# Editing a minibinder against a Corynebacterium tRNA adenosine deaminase-associated protein

Target sequence: MEDEGTGVSFAVTVAYGENAWQVRSFRDDFTDPQVAVDAVRNLRSEGAAFALLCVDDDYFVIVRPHPARDMFLLSDATMAVDDDFAADILDELEADVPDLDPEELDDIDGWPDGDFDVLEDLGLSEEVLGVLADDQEAWPSEQLMRIAEELGFGEELAEATGLER

Starting binder sequence: QSFLVRLFMSEERQEAIREFLRRRGVTDPDDQEEFMEILAEFVFKNGGFDFDNLDDPENKKILRKVLKKLRRRLRRRRAQ

Backbone model:
Amino acid sequence: MEDEGTGVSFAVTVAYGENAWQVRSFRDDFTDPQVAVDAVRNLRSEGAAFALLCVDDDYFVIVRPHPARDMFLLSDATMAVDDDFAADILDELEADVPDLDPEELDDIDGWPDGDFDVLEDLGLSEEVLGVLADDQEAWPSEQLMRIAEELGFGEELAEATGLER
Amino acid sequence: QSFLVRLFMSEERQEAIREFLRRRGVTDPDDQEEFMEILAEFVFKNGGFDFDNLDDPENKKILRKVLKKLRRRLRRRRAQ
Repeated sequence: MEDEGTGVSFAVTVAYGENAWQVRSFRDDFTDPQVAVDAVRNLRSEGAAFALLCVDDDYFVIVRPHPARDMFLLSDATMAVDDDFAADILDELEADVPDLDPEELDDIDGWPDGDFDVLEDLGLSEEVLGVLADDQEAWPSEQLMRIAEELGFGEELAEATGLER
Repeated sequence: QSFLVRLFMSEERQEAIREFLRRRGVTDPDDQEEFMEILAEFVFKNGGFDFDNLDDPENKKILRKVLKKLRRRLRRRRAQ
């Protein structure tokens, strides 16, 4: 029995194969970045493969395993101040947690941090991904749908997650 | 229930906000009440929120910011 908590949360793998994008949900309770890394590796895809994580529609993470090192993009680095999973993502990036008191978070916008070139070889430049991830007026699930549309898998993402296009 | 919530929100407006919150996974009545307090304080300080059209893009942006603020407060309380 799953208790799905609050907000819009999902975890999907995205892989290109057989002339199409394939998007599949997997189970992730957002306590360990390795779960998504392993989910992508276990696809054993010959083409591009990565994961998209949406956590309570408060932030998203892109996870892309890579032979040299795993790549991550965190949509809101300020989440790491009071969310352990976001902090673990920054730790994987060897990035600093923002030096903010939890009370200071009430009045600030967030900002993305990580590997902005995570999808660049697939046609989504780090400049465009940076703009999409930094849109503080969009829900994280909407930001992920825009990313999916840029790469051509918006319909597949909608089917896997129930999101509206 | 706080004075600002009663000032800005009829029972009809409160139920619309509770439905929004349920769709976003916030079902605890105390958390829903805290959301409404944060929103009412925001509106008192800044204005510019149309309680009769939650789907308006400007109002959706405000609702997103208030919800994120609520969840950060809830996370902080769990960590203490």

The target is a tRNA adenosine deaminase-associated protein from Corynebacterium, and the binder has 80 residues. The site consists largely of acidic loops and short helical stretches, including target Asp56 to Asp58, Asp76, Asp82, Asp106 and the loop around Trp139. The starting binder meets it with helix 4, assisted by helix 2.

All structures and outcomes here come from computation rather than measurement. Each round edits the best design so far, called the parent sequence, and is compared with it.

Round 1. With E58T, the predicted binding outlook is strongly positive. In binder helix 4, Glu58 has no steady target contact, and Thr58 only grazes target Glu137. Nearby, binder Lys60 gains packing against target Glu137 and Trp139, while contacts shift at the helix's far end. Removing a negative charge may let the helix settle closer to this acidic loop. The edit enters the parent sequence.

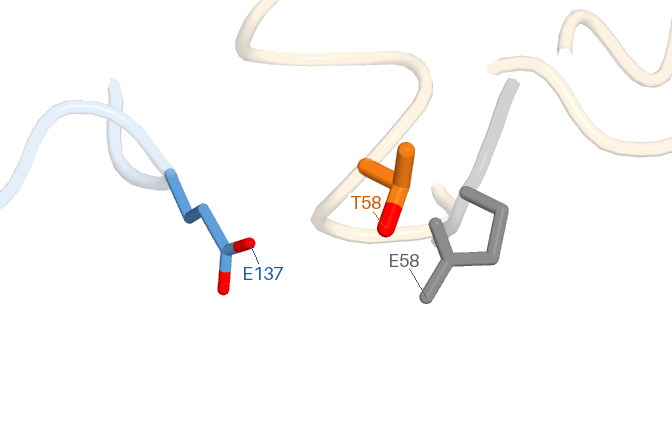
E58T beside target Glu137, with the old side chain gray, the new one orange and target residues blue. Throughout, dashed lines are the polar contacts of just the one model drawn; only those that persist from model to model count as bonds in the text.

Round 2. R64H is predicted to weaken binding greatly. Arg64, in helix 4, hydrogen bonds to the backbone of target Asp135 and Ala138 and lies against Trp139 and Pro140. Histidine keeps only the Trp139 contact, and binder Pro57 and Lys60 also lose their packing on this loop. The shorter, mostly neutral ring probably cannot reach the backbone oxygens. Arg64 stays.

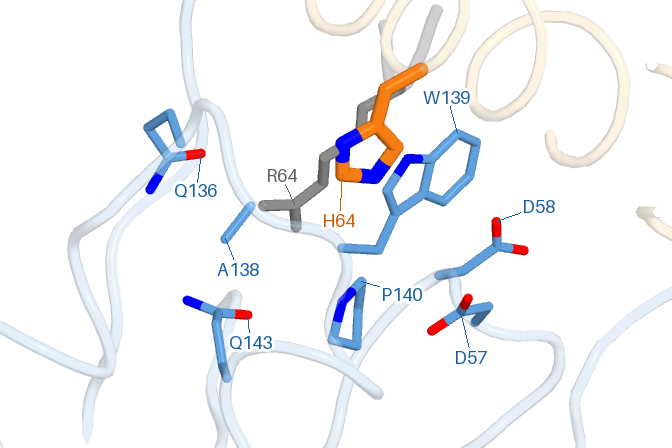
R64H with target residues including Gln136, Ala138, Trp139 and Pro140.

Round 3. When R23Y, T27V and K61R are modeled together, the complex is stabilized. In helix 2, Tyr23 rests against target Val8, which arginine only brushed. Loop position 27 remains marginal, near target Gly5. In helix 4, Arg61 repeats lysine's salt bridge to target Asp109 and packing on Gln136. This round cannot apportion the credit, and all three edits are carried forward.

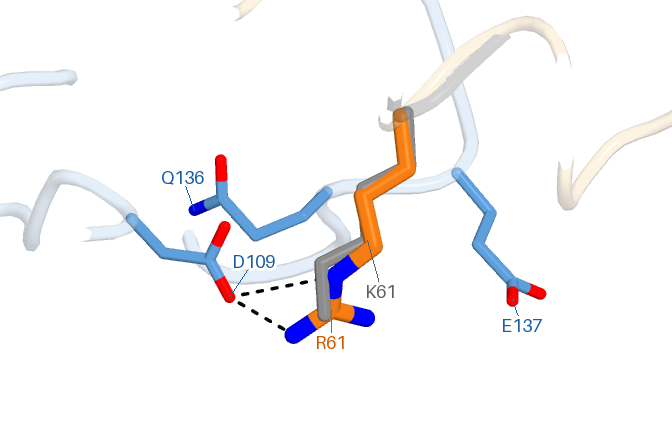
K61R with target Asp109, Gln136 and Glu137.

Round 4. For F35G, the computed outlook is strongly negative. Neither residue at this helix 3 position has a steady target contact, yet binder Pro57, Lys60 and Arg61 lose packing against target Gln136 or Glu137, and new salt bridges do not compensate. Replacing a large ring with flexible glycine may unsettle the fold supporting helix 4. Phe35 is retained.

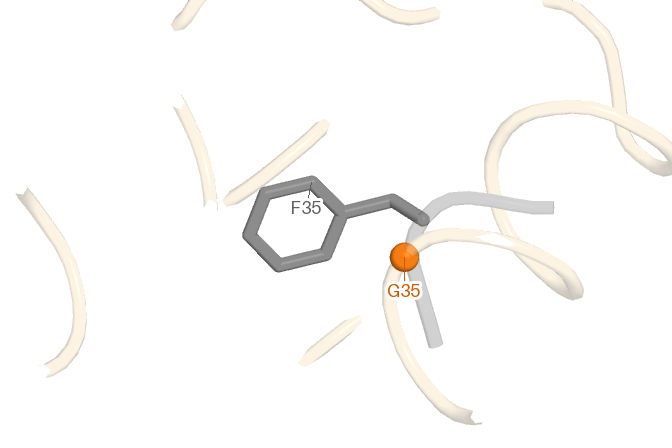
F35G, with no target residue close enough to draw.

Round 5. R71K weakens predicted binding. Lysine keeps this helix 4 position's backbone hydrogen bond to target Asp56 and salt bridge to Asp58, and even adds a bridge to Asp56. However, binder Lys68 loses its hold on target Asp58, and Arg64 leaves target Pro140. Arginine's broad guanidinium group may position the helix better than charge alone can. The edit is dropped.

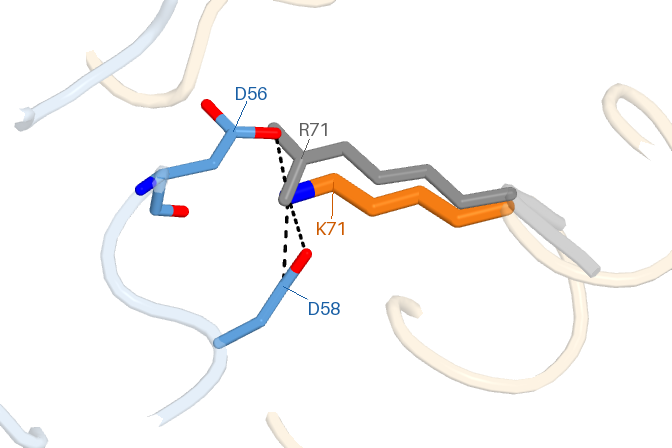
R71K with target Asp56 and Asp58.

Round 6. Modeling F3Y leaves the complex about as stable as before. This helix 1 position has no steady target contact with either ring, so the added hydroxyl has no evident partner there. The parent sequence keeps Phe3.

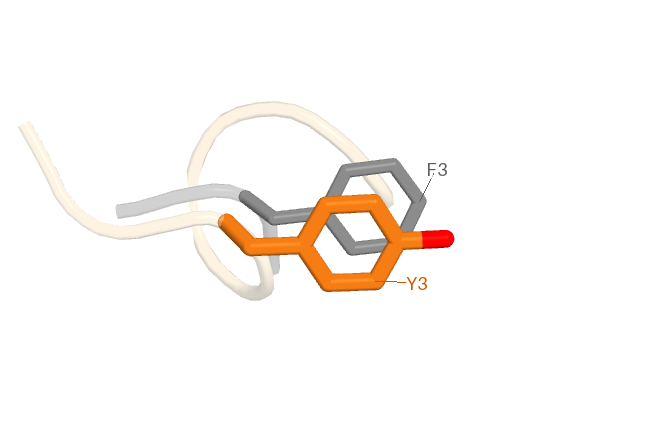
F3Y, with no target residue within drawing range.

Round 7. Y23F, V27T and R71M together have a sharply negative predicted outlook. Phe23 loses the packing on target Val8, and Thr27 the faint touch on Gly5. Met71 lies against target Thr6, abandoning arginine's bonds to Asp56 and Asp58. Losing a cation beside two aspartates is a plausible cost, but the edits are not tested separately. None is kept.

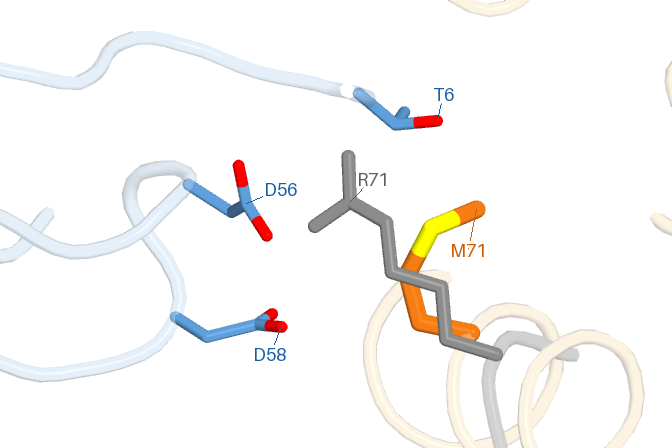
R71M with target Thr6, Asp56 and Asp58.

Round 8. F44Y leaves predicted binding essentially unchanged. Position 44, in helix 3, forms no lasting contact with the target before or after, and the aromatic ring is preserved. Phe44 remains.

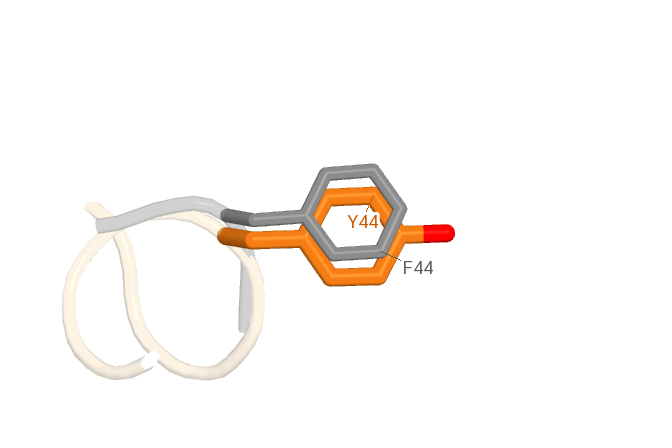
F44Y, with no target residue near enough to show.

Round 9. When R24G, R72E and R76E are modeled together, the complex is severely destabilized, and the binder cannot be placed reliably. In the parent sequence, Arg24 of helix 2 pairs with target Asp57 and lies on Trp139. In helix 4, Arg72 bridges to target Asp82 and Asp106, and Arg76 rests on Pro102. Trading three positive charges for a glycine and two negative ones probably creates repulsion, though no single edit can be blamed. All are discarded.

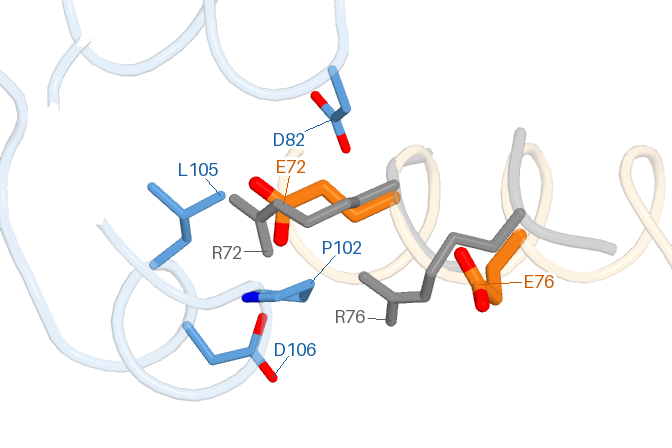
R72E and R76E laid onto the earlier design's pose, with target Asp82, Pro102, Leu105 and Asp106.

Round 10. The computed outlook for R61L is strongly negative. Leucine still packs against target Gln136 but cannot form the salt bridge to Asp109. Binder Lys60 also loses its packing on target Glu137 and Trp139. The charge at position 61 appears to help secure this end of helix 4, and Arg61 stays.

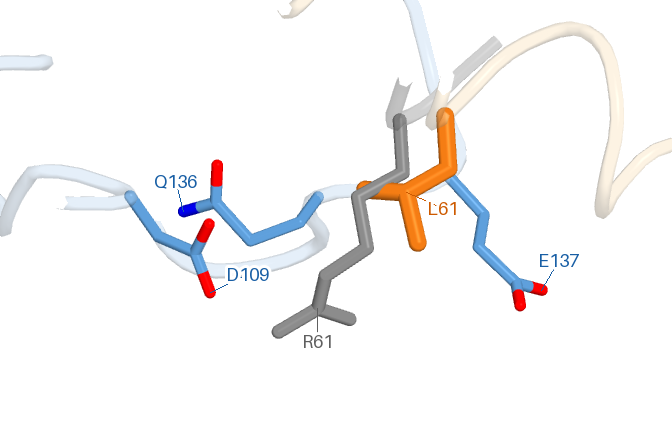
R61L with target Asp109, Gln136 and Glu137.

Round 11. K60R lowers predicted binding. Both side chains reach from helix 4 to form a salt bridge with target Glu142. Arginine gains a backbone hydrogen bond to target Glu137 but gives up lysine's packing on Glu137 and Trp139. The slimmer lysine may fit this loop better, and it is retained.

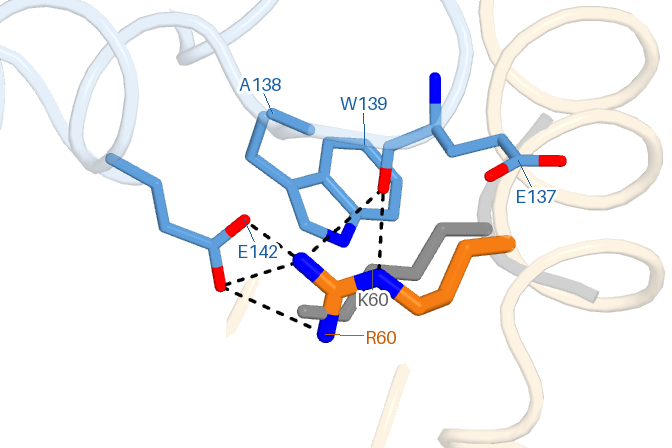
K60R with target Glu137, Ala138, Trp139 and Glu142.

Round 12. With R61F, the modeled complex is greatly destabilized. The ring lies against target Gln136 and Glu137, but the Asp109 salt bridge disappears, and binder Tyr23, Pro57 and Lys60 each lose a packing contact. As with leucine, nonpolar surface seems a poor substitute for charge. The edit is set aside.

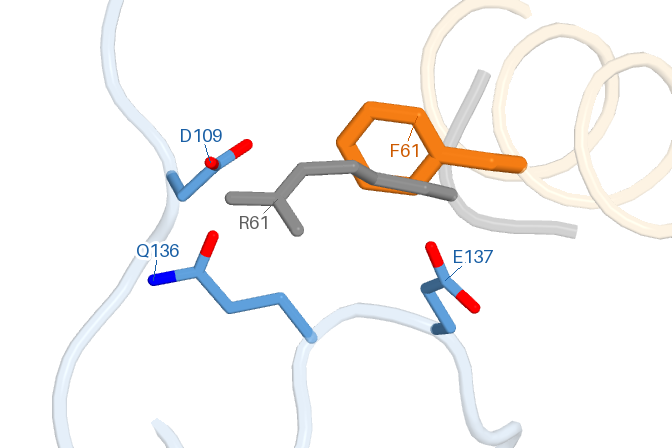
R61F with target Asp109, Gln136 and Glu137.

Round 13. R61K has a negative predicted outlook, though milder than leucine or phenylalanine. Lysine retains both the bridge to target Asp109 and the packing on Gln136, so the contacts do not explain the decline. This reversal does suggest that K61R contributes to the gain in round 3. Arg61 is kept.

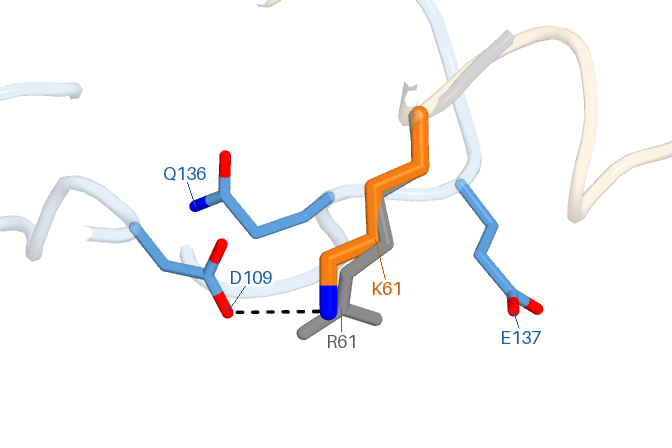
R61K with target Asp109, Gln136 and Glu137.

Round 14. Predicted binding is about the same with L63S. Leucine and serine both touch target Trp139 from helix 4. Several other binder residues surround that ring, which may make bulk here dispensable. The parent sequence keeps Leu63.

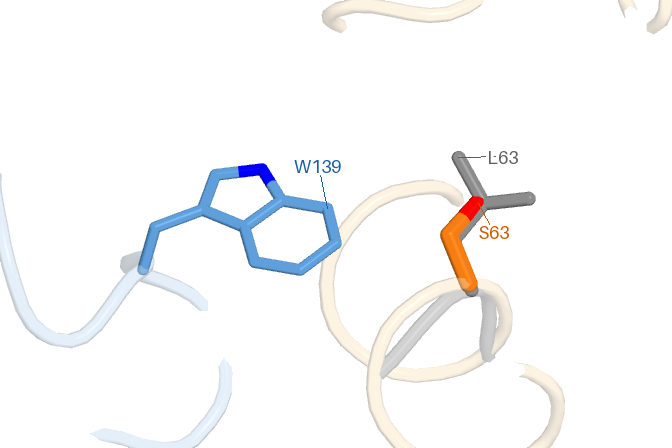
L63S with target Trp139.

Round 15. When R76A is modeled, the complex is stabilized. Near the end of helix 4, Arg76 packs against target Pro102 but has no salt bridge in the parent sequence, while alanine has no steady contact. The contacts offer no explanation, although alanine may favor the helix or ease crowding among its positive charges. The edit is carried forward.

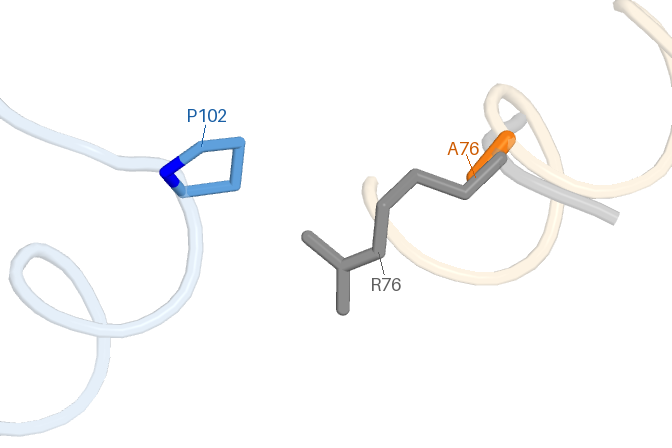
R76A with target Pro102.

Round 16. The computed outlook for G25F is neutral. Gly25, in the loop after helix 2, only skims target Thr6 and Gly7. Phenylalanine packs against target Thr6 and Val8, and binder Arg24 also reaches Val8. Extra contact with this possibly mobile terminal segment apparently adds little. Gly25 remains.

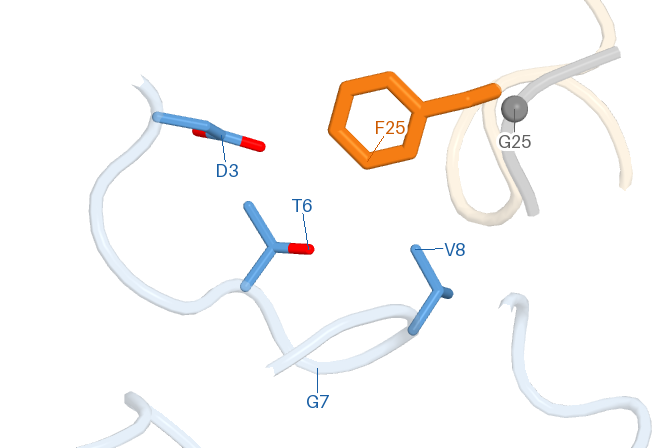
G25F with target Asp3, Thr6, Gly7 and Val8.

Round 17. R24Y makes little difference to predicted binding. Tyrosine loses the salt bridge to target Asp57 but lies against Val8, Asp57 and Trp139. Broader packing may offset the missing charge. Arg24 is retained.

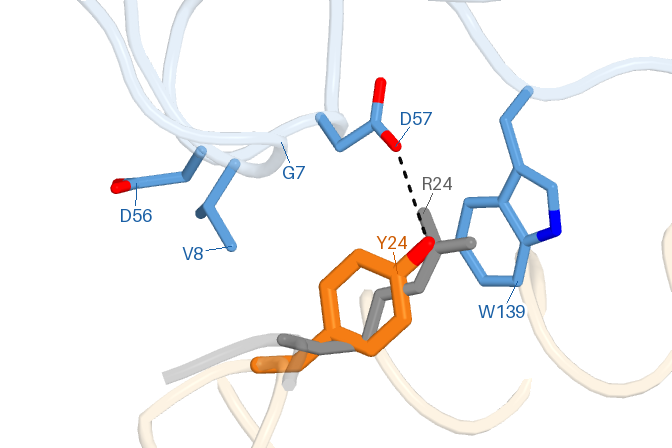
R24Y with target residues including Val8, Asp57 and Trp139.

The best design is that of round 15, carrying R23Y, T27V, E58T, K61R and R76A. It has a confidently modeled interface and is predicted to bind far better than the starting binder.

Final binder sequence: QSFLVRLFMSEERQEAIREFLRYRGVVDPDDQEEFMEILAEFVFKNGGFDFDNLDDPTNKRILRKVLKKLRRRLRARRAQ

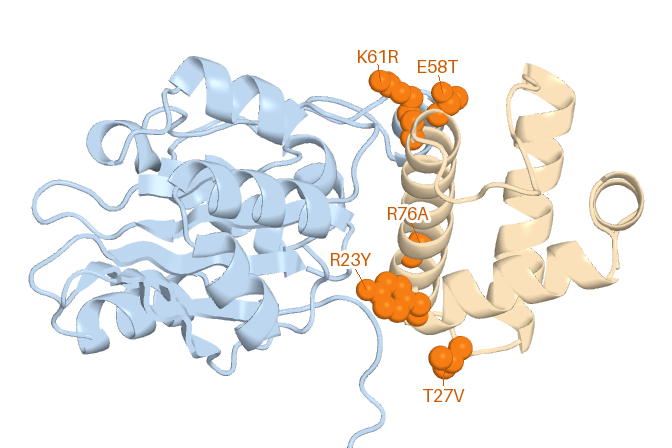
The whole final complex, with the target pale blue, the binder pale orange and side chains that differ from the start as orange spheres.

Against this target, the predictions favor a helix 4 whose long, positive side chains meet particular acidic groups and backbone oxygens. Arginine is preferred at binder position 61 for target Asp109, at 64 for the backbone of Asp135 and Ala138, and at 71 for Asp56 and Asp58. Lysine is preferred at 60, beside target Trp139 and Glu142. Binder Lys65, Lys68, Lys69, Arg72 and Arg75 add salt bridges, although none is tested alone. Binder Phe20, Arg24, Leu63 and Leu67 help surround target Trp139, with tyrosine tolerated at 24 and serine at 63, while Tyr23 covers target Val8.

The predictions also favor threonine over glutamate at binder position 58 and alanine over arginine at 76. They argue against acidic residues facing the site, nonpolar residues at 61, histidine at 64, glycine in place of Phe35, and treating lysine and arginine as interchangeable.